# Antibody design against a Bacillus subtilis CapD-like domain

The target is the polysaccharide biosynthesis protein CapD-like domain-containing protein of Bacillus subtilis.

Target sequence (residues cited without a prefix): MQKTLQDKTVLITGGTGSFGNAVLQRYLDLQVKEIRVFSRDEKKQDDQRKFYQDQRIKFYLGDVRHKGSINDAMVGVDFVFHAAALKQVPSC

Starting antibody Fv (heavy chain H:, light chain L:, each numbered sequentially): VH: EVQLLESGPELVRLGASVKVSCKASGYTFTNYNMYWVKQSHGKSLEWIGYIAPDDGDTSYNQKFKGKATLTVDKSSSTAFMHLNSLTSEDSAVYYCARGLPYVTPSNRGDYWGQGTSVTVSS VL: DIVMTQAAPSVPVTPGESVSISCRSSKSVEFSDFGALLYWFLQRPGQSPQLLIYRASNRLSGVPDRFSGSGSGTAFTLRISKVEAEDVGVYYCMQLTELPRTFGGGTKLDVK

Folding the sequences together gives this model.
């Protein structure tokens, strides 16, 4: 199972949230080629860049609710993990 | 197995320059930043800076700007630190390290070179 | 720069005893949602530094459970219970919260 992600490009929607970070951390332990973090929170992306300092992570600003905003991030992606909430849920 | 192999000890004249190399193996060189650390005799560790091998981006401790220059050669998976205008204050052991931006419970640890002793003589 | 202070430059200890090593920072080393970016290293005689504790309290895999880290904000402690002869060396704290990264002055553990 872990070998199926070796040398693959993966995309995480909502990758700056707590669930998205947990998914990101799991991928960092694997031999993935590239991990794309797609989210709307530029500040949290900058925090992730400073914290992880792993060149496999590439950051894309956008909003999953705006279909065109993800197009550039999708080019060449092998797998997508949807960590983004479909809606804002304050108690979640 | 991850290994960082530094160049051997250097005895250099006051005012000269030295270039320390750090050859990486056992991982994809361009995936991780390389850090450099100075340890003077009887003193603590001082962080010099890092270089991101993928794009060559660097960040330096202000104390070492103008003194140290960090470069990489991607084709040989080797990082370099150049020290100029050497003084006795530059005599130290210098480490390269693939730093620890993120560590998990399954852990991939830190990796350090063996250290390069630089001795500046008059 | 964040100044890291280890007040004790050395601590003599007898095998089987416990010891605590302090580290204080000149400002908080808490970083965003990631907690304190405070790290403990051991440098044994003649060796390169090696990581023991990451993010204040997390033991690196393979580090004996007699090592534990605690603290938050600006004050941190490394505790070594039942010290063994192999624990001899200099212990450094380091912060990754701001550039430049900075180390404490070190605490030598002199095991007798």
């Amino acid at each position: 199972m872990q070998k199926t992600l070796q040398d693959k490009t993966v995309l995480i929607t909502g990758g700056t949230g707590s669930f998205g970070n947990a998914v990101l951390q799991r991928y960092l332990d694997l031999q993935v080629k590239e991990i794309r973090v797609f989210s709307r929170d530029e500040k949290k992306q900058d925090d992730q860049r400073k914290f992880y300092q792993d060149q496999r992570i590439k950051f894309y600003l956008g909003d999953v609710r705006h279909k065109g905003s993800i197009n550039d991030a999708m080019v060449g992606v092998d797998f997508v993990f949807h960590a983004a909430a479909l809606k804002q849920v304050p108690s979640c | 197995e991850v290994q960082l192999l530094e160049s051997g000890p250097e005895l250099v004249r006051l005012g000269a320059s030295v270039k320390v190399s750090c050859k990486a193996s056992g991982y994809t060189f361009t995936n991780y930043n390389m850090y450099w650390v100075k340890q003077s005799h009887g003193k603590s560790l001082e962080w010099i800076g890092y270089i991101a091998p993928d794009d060559g981006d660097t960040s330096y401790n202000q104390k070492f700007k103008g003194k140290a220059t960090l470069t990489v050669d991607k084709s040989s998976s080797t990082a370099f630190m150049h020290l100029n205008s050497l003084t006795s204050e530059d005599s130290a052991v210098y480490y390269c390290a693939r730093g620890l931006p993120y560590v998990t419970p399954s852990n991939r640890g830190d990796y350090w070179g063996q250290g390069t002793s630089v001795t500046v003589s008059s | 720069d964040i100044v890291m202070t280890q007040a004790a430059p050395s601590v003599p200890v007898t095998p089987g005893e416990s010891v605590s090593i302090s580290c204080r920072s000149s400002k908080s080393v808490e970083f965003s949602d990631f907690g304190a970016l405070l790290y403990w290293f051991l440098q044994r005689p003649g060796q390169s530094p090696q990581l023991l504790i990451y993010r204040a309290s997390n033991r690196l895999s393979g580090v004996p459970d007699r090592f534990s880290g605690s603290g938050s904000g600006t004050a941190f402690t490394l505790r070594i219970s039942k010290v063994e002869a192999e624990d001899v060396g200099v212990y450094y704290c380091m912060q990754l919260t701001e550039l430049p990264r900075t180390f404490g002055g070190g605490t030598k553990l002199d095991v007798k």

All structures and binding effects here are predictions from computer-modelled interfaces, not measurements.

## CDR-H2 and the light-chain loops

What does H:Asp54→Glu/L:Phe34→Tyr/L:Arg101→Tyr do to affinity for the target?

Prediction: It raises it. In CDR-L3, L:Tyr101 keeps arginine's hydrogen bond to Gln53 without the charge. In CDR-L1, L:Tyr34 retains Phe51 but lets go of Asp47 and Tyr52. In CDR-H2, a salt bridge to Lys58 fades to a glancing contact. Although H:Tyr102 gains a backbone hydrogen bond with Tyr52, these contacts do not clearly explain the gain. This design becomes the parent for further substitutions.

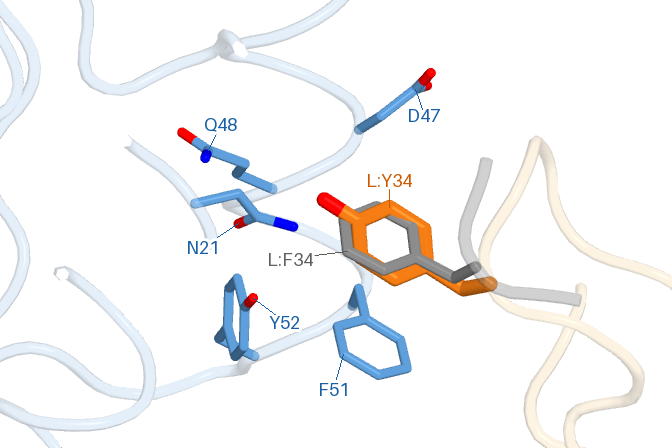
L:Phe34→Tyr near Asp47, Phe51 and Tyr52, with the old side chain gray, the new one orange and target residues blue. Only one of the repeated predictions is pictured each time, with dashes for its possible hydrogen bonds; the text goes by what most predictions agree on, which may be fewer bonds.

## CDR-H3 and its neighbours

Is binding better after H:Tyr32→His/H:Leu100→Tyr/H:Ser106→Ala, or not?

Prediction: No, it is worse. H:Ala106 lacks the hydroxyl of serine, and the hydrogen bonds to Asp29 disappear. H:His32 loses its light contact with the Gln53–Arg56 loop. The antibody docks differently, with H:Tyr100 against Glu42 and Leu61 and hydrogen-bonded to the backbone of Leu61 and Gly62, far from the leucine's former neighbour Gln53. The parent stays.

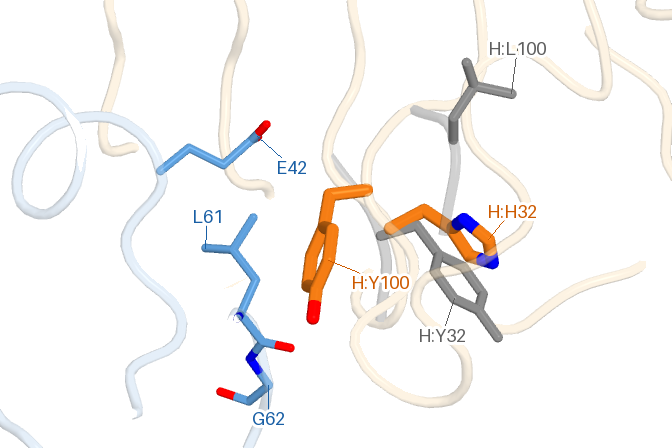
H:Leu100→Tyr/H:Tyr32→His with Glu42, Leu61 and Gly62, the old binder overlaid on the new pose.

What is the net effect on binding when the parent acquires H:Tyr32→Asn/H:Tyr102→Val?

Prediction: A net loss. H:Tyr102 lies against Gln25, Phe51 and Tyr52 and hydrogen-bonds to Gln25. Valine holds none of these contacts, probably because it is too short. Position H:32 only skims the target with either residue. The parent is kept.

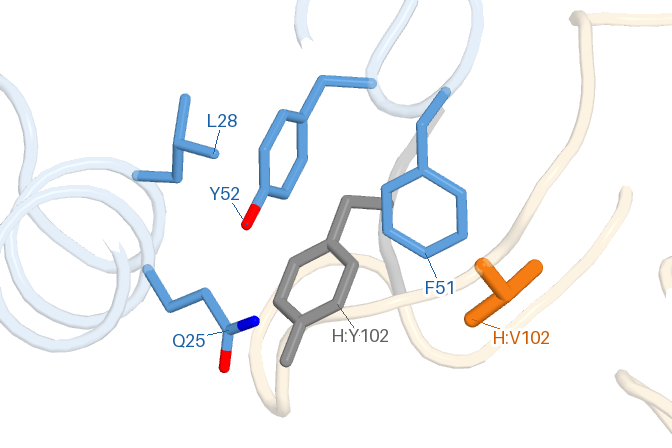
H:Tyr102→Val beside Gln25, Leu28, Phe51 and Tyr52.

How does H:Asp55→Asn/H:Leu100→Thr affect affinity?

Prediction: It raises it. Leucine merely brushed Gln53, whereas H:Thr100, with its small hydroxyl-bearing side chain, hydrogen-bonds to the Tyr52 backbone. H:Pro101 settles against Phe51 and Gln53, and H:Asn33 gains a hydrogen bond to Gln53. H:Tyr102 gives up its hydrogen bonds to Gln25 and Tyr52 but forms a backbone one with Phe51.

Position H:55 makes no lasting contact either way, so threonine is the likelier contributor, though it is not tested alone. This design is the new parent.

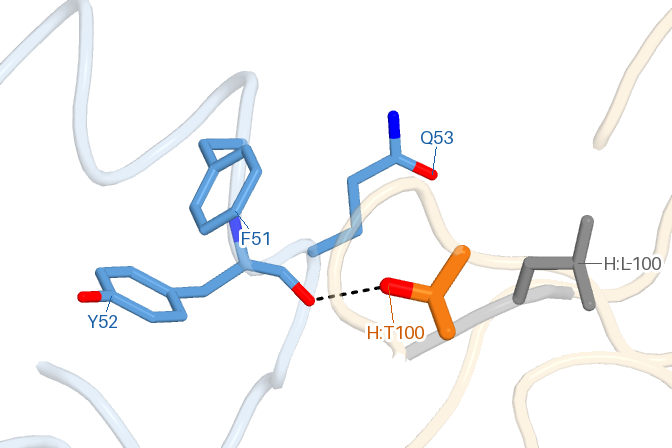
H:Leu100→Thr beside Phe51, Tyr52 and Gln53.

Does H:Tyr102→Ile/H:Ser106→Gln/L:Tyr101→Glu improve binding, or not?

Prediction: No, it is far worse. The substitutions remove the ring nestled among Gln25, Leu28, Phe51 and Tyr52, replace a hydrogen-bond partner of Gln53 with an acid, and enlarge a residue near Asp29. The model finds no reliable docking, so new contacts cannot be interpreted. The parent stands.

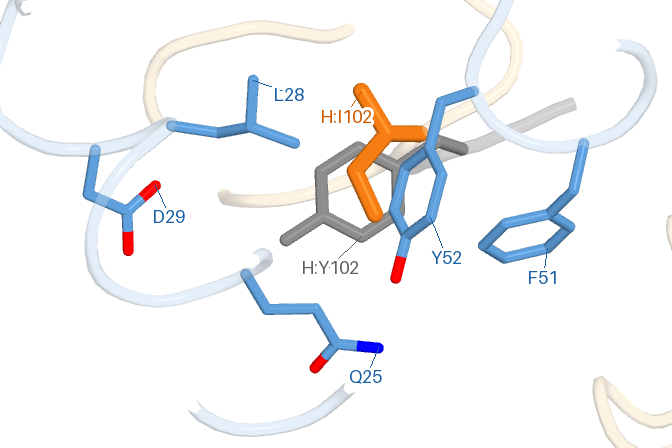
H:Tyr102→Ile with Gln25, Leu28, Phe51 and Tyr52.

What is the net effect on binding of H:Pro101→Ser/L:Tyr34→Val?

Prediction: A large net loss. Both original rings rest against Phe51, and the proline also meets Gln53. Neither smaller replacement keeps a stable contact, and the antibody binds in another orientation. Less nonpolar cover for Phe51 and a more flexible CDR-H3 are plausible causes. Neither substitution is kept.

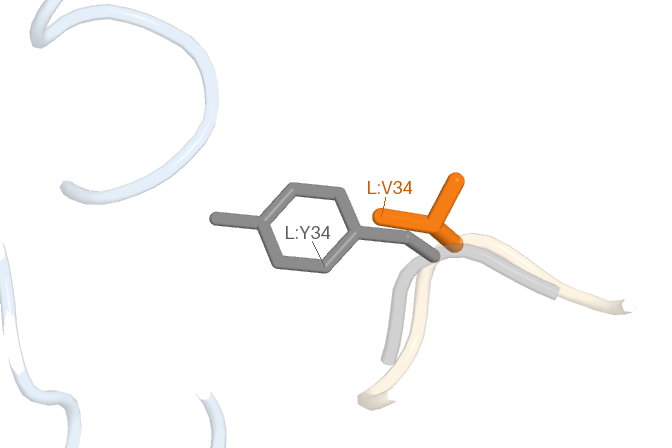
L:Tyr34→Val, with the old binder overlaid on the new pose and no target residue near enough to draw.

What does H:Tyr32→Leu/H:Tyr102→Ile/H:Ser106→Arg do to affinity?

Prediction: It lowers it. H:Ile102 loses the tyrosine's contacts, and H:Thr100 loses its bond to Tyr52. H:Arg106, despite its charge, only grazes Asp29, as serine did. New contacts apparently fail to compensate: H:Val103 moves onto Phe51 and Tyr52, H:Leu32 meets Asp54, and H:Arg108 forms a salt bridge with Asp54. The parent stays.

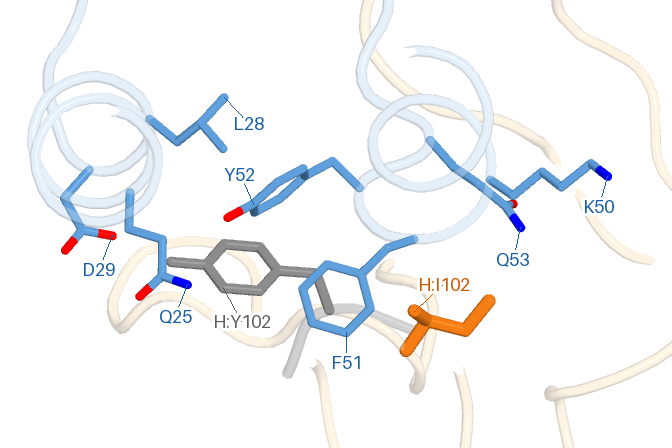
H:Tyr102→Ile among Gln25, Leu28, Phe51, Tyr52 and Gln53.

Is binding better after H:Tyr102→Val/L:Phe31→Tyr, or not?

Prediction: No, it is much worse. H:Val102 touches Phe51 and Tyr52 but misses Gln25 and Leu28, and the backbone bond with Phe51 is gone. L:Tyr31 trades Lys50 for Phe51 and adds a hydrogen bond to the Asp47 backbone, while H:Thr104 and H:Ser106 bond to Asp29. Extra hydrogen bonds seem a poor substitute for the ring at H:102. The parent is kept.

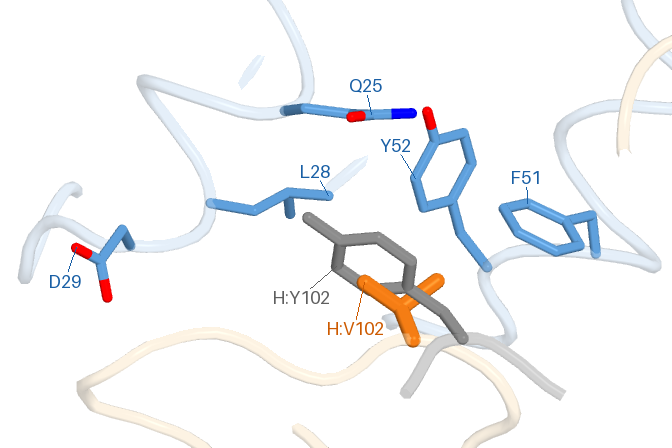
H:Tyr102→Val near Gln25, Leu28, Asp29, Phe51 and Tyr52.

## Around the target's Phe51 and Gln53

What is the net effect on binding when the parent takes on H:Tyr35→Thr/H:Tyr102→Asn?

Prediction: A large net loss. Threonine at H:35 in CDR-H1 has a hydroxyl but apparently lacks the reach for tyrosine's hydrogen bond to Gln53. Small, polar H:Asn102 only skims Tyr52 and Gln53. H:Thr100 and H:Pro101 also lose their hold, suggesting that the loop's contacts depend on one another. The parent stands.

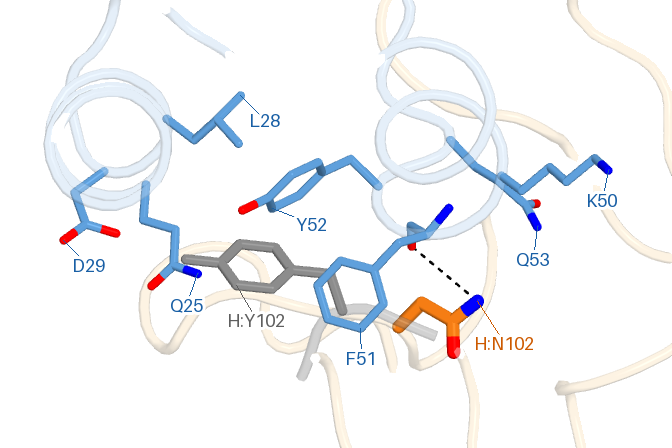
H:Tyr102→Asn with Leu28, Phe51, Tyr52 and Gln53.

How does H:Asn33→Leu/H:Pro101→Gln/L:Tyr34→Ser affect affinity?

Prediction: It lowers it sharply. H:Leu33 rests against Gln53, but its side chain cannot make asparagine's hydrogen bonds to Gln53 and Gln55. H:Gln101 and L:Ser34 keep their predecessors' partners, though polar side chains probably suit Phe51 less well than rings. The antibody shifts, and H:Thr100 loses its backbone partner. Nothing is carried forward.

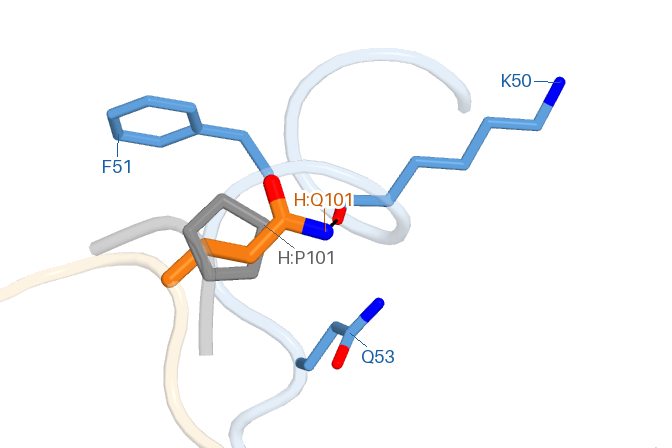
H:Pro101→Gln beside Lys50, Phe51 and Gln53.

Does H:Asn33→Ser/H:Ser106→Asp improve binding, or not?

Prediction: No, it is far worse. The antibody docks differently, with H:Ser33 hydrogen-bonded to Glu42 instead of Gln53 and Gln55. H:Asp106 loses even serine's faint contact with Asp29. Serine may be too short to bridge the glutamines, and the two aspartates may repel. The parent stays.

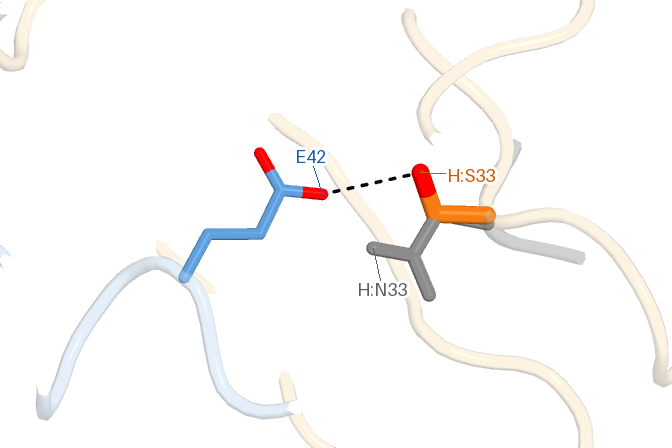
H:Asn33→Ser with Glu42, the old binder overlaid on the new pose.

What is the net effect on binding of L:Tyr34→Phe/L:Ala56→Thr?

Prediction: Essentially none. Restoring phenylalanine keeps Phe51 and regains Asp47 and Tyr52, so the hydroxyl at L:34 looks dispensable. Position L:56, in CDR-L2, has no stable contact with either side chain. The parent is kept.

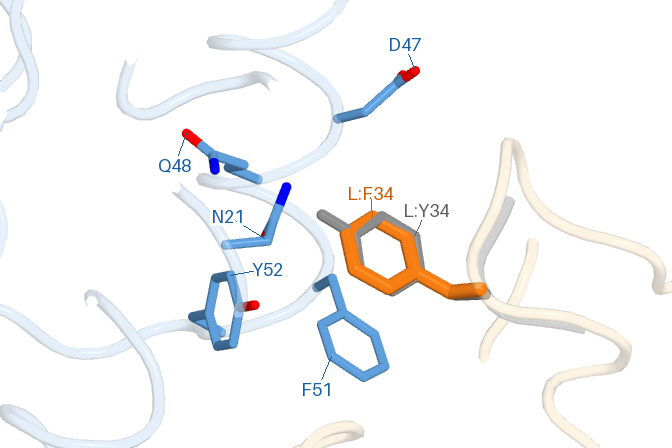
L:Tyr34→Phe beside Asp47, Phe51 and Tyr52.

## Along the target's Phe51–Lys58 stretch

What does H:Tyr32→Trp/H:Glu54→Asp do to affinity?

Prediction: It leaves it about the same. In the current parent, H:Glu54 lies against Gln55 and forms a salt bridge with Lys58. Aspartate does both too, so either acid seems adequate. H:Trp32, though larger than tyrosine, only brushes Gln55. The parent stands.

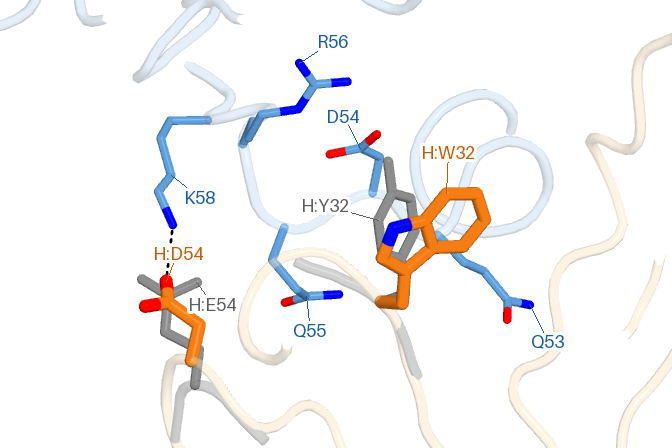
H:Glu54→Asp/H:Tyr32→Trp along Gln53, Asp54, Gln55, Arg56 and Lys58.

Is binding better after H:Tyr32→Ile/H:Thr100→Ser, or not?

Prediction: No, it is roughly unchanged. H:Ser100 preserves the hydrogen bond to the Tyr52 backbone, suggesting that threonine's methyl adds little. H:Ile32 grazes Gln53, remaining as peripheral as tyrosine. The parent stays.

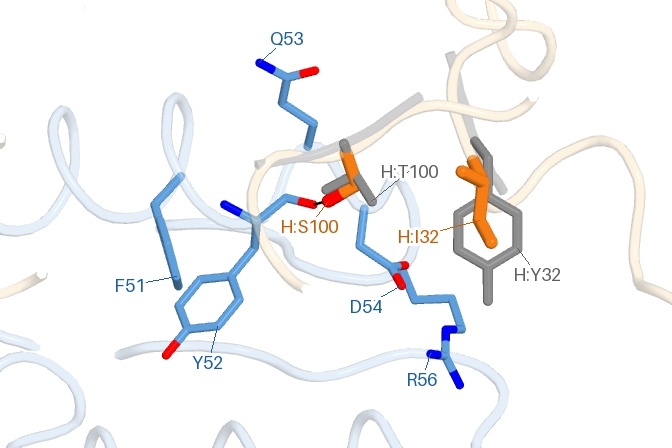
H:Thr100→Ser/H:Tyr32→Ile near Phe51, Tyr52, Gln53 and Asp54.

What is the net effect on binding when the parent acquires H:Pro101→Phe/L:Tyr34→Phe?

Prediction: A net loss. L:Phe34 contacts Gln48, Phe51 and Tyr52, but H:Phe101 loses proline's hold on Phe51 and Gln53, and the H:Thr100 hydrogen bond disappears. Because L:Phe34 was tolerated earlier, the proline substitution is the likely cause, perhaps through a change in loop shape. The parent is kept.

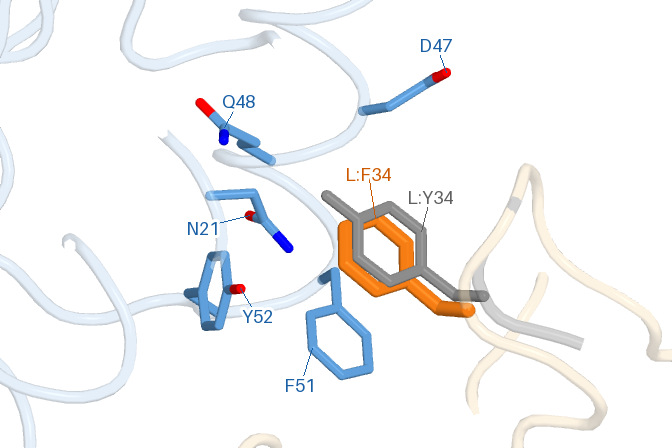
L:Tyr34→Phe with Gln48, Phe51 and Tyr52.

## What this target wants from a binder

The best design carries H:Asp54→Glu/H:Asp55→Asn/H:Leu100→Thr/L:Phe34→Tyr/L:Arg101→Tyr. It has a confidently modelled interface and is predicted to bind far better than the starting antibody.

Its sequence: VH: EVQLLESGPELVRLGASVKVSCKASGYTFTNYNMYWVKQSHGKSLEWIGYIAPENGDTSYNQKFKGKATLTVDKSSSTAFMHLNSLTSEDSAVYYCARGTPYVTPSNRGDYWGQGTSVTVSS VL: DIVMTQAAPSVPVTPGESVSISCRSSKSVEFSDYGALLYWFLQRPGQSPQLLIYRASNRLSGVPDRFSGSGSGTAFTLRISKVEAEDVGVYYCMQLTELPYTFGGGTKLDVK

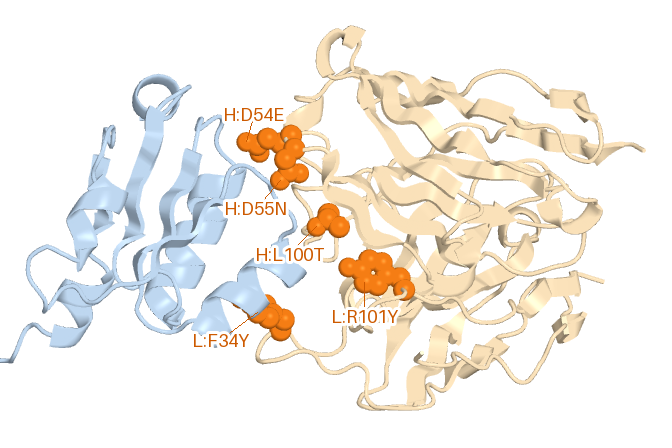
The whole final complex, with the target pale blue, the binder pale orange and side chains that differ from the start as orange spheres.

The predictions favor an interface centred on Phe51 and Gln53, although substitutions came in groups and individual roles are inferred. In CDR-H3, they favor a small hydroxyl side chain at H:100 for the Tyr52 backbone, proline at H:101, and tyrosine at H:102 spanning Gln25, Leu28, Phe51 and Tyr52. Phe51 is also covered by either tyrosine or phenylalanine at L:34, alongside L:Leu37 and L:Arg55.

The favored polar partners are H:Asn33, H:Tyr35 and L:Tyr101 around Gln53, with H:Asn33 also reaching Gln55, and either acid at H:54 for Lys58. Position H:32 appears to tolerate tryptophan or isoleucine.

The predictions argue against replacing H:Asn33, H:Pro101 or H:Tyr102, since every design that does so fares worse. Shrinking L:34 or H:35 and placing a bulky ring at H:100 also accompany predicted losses. New contacts with Asp29 or Asp54 do not appear to make up for a disrupted centre.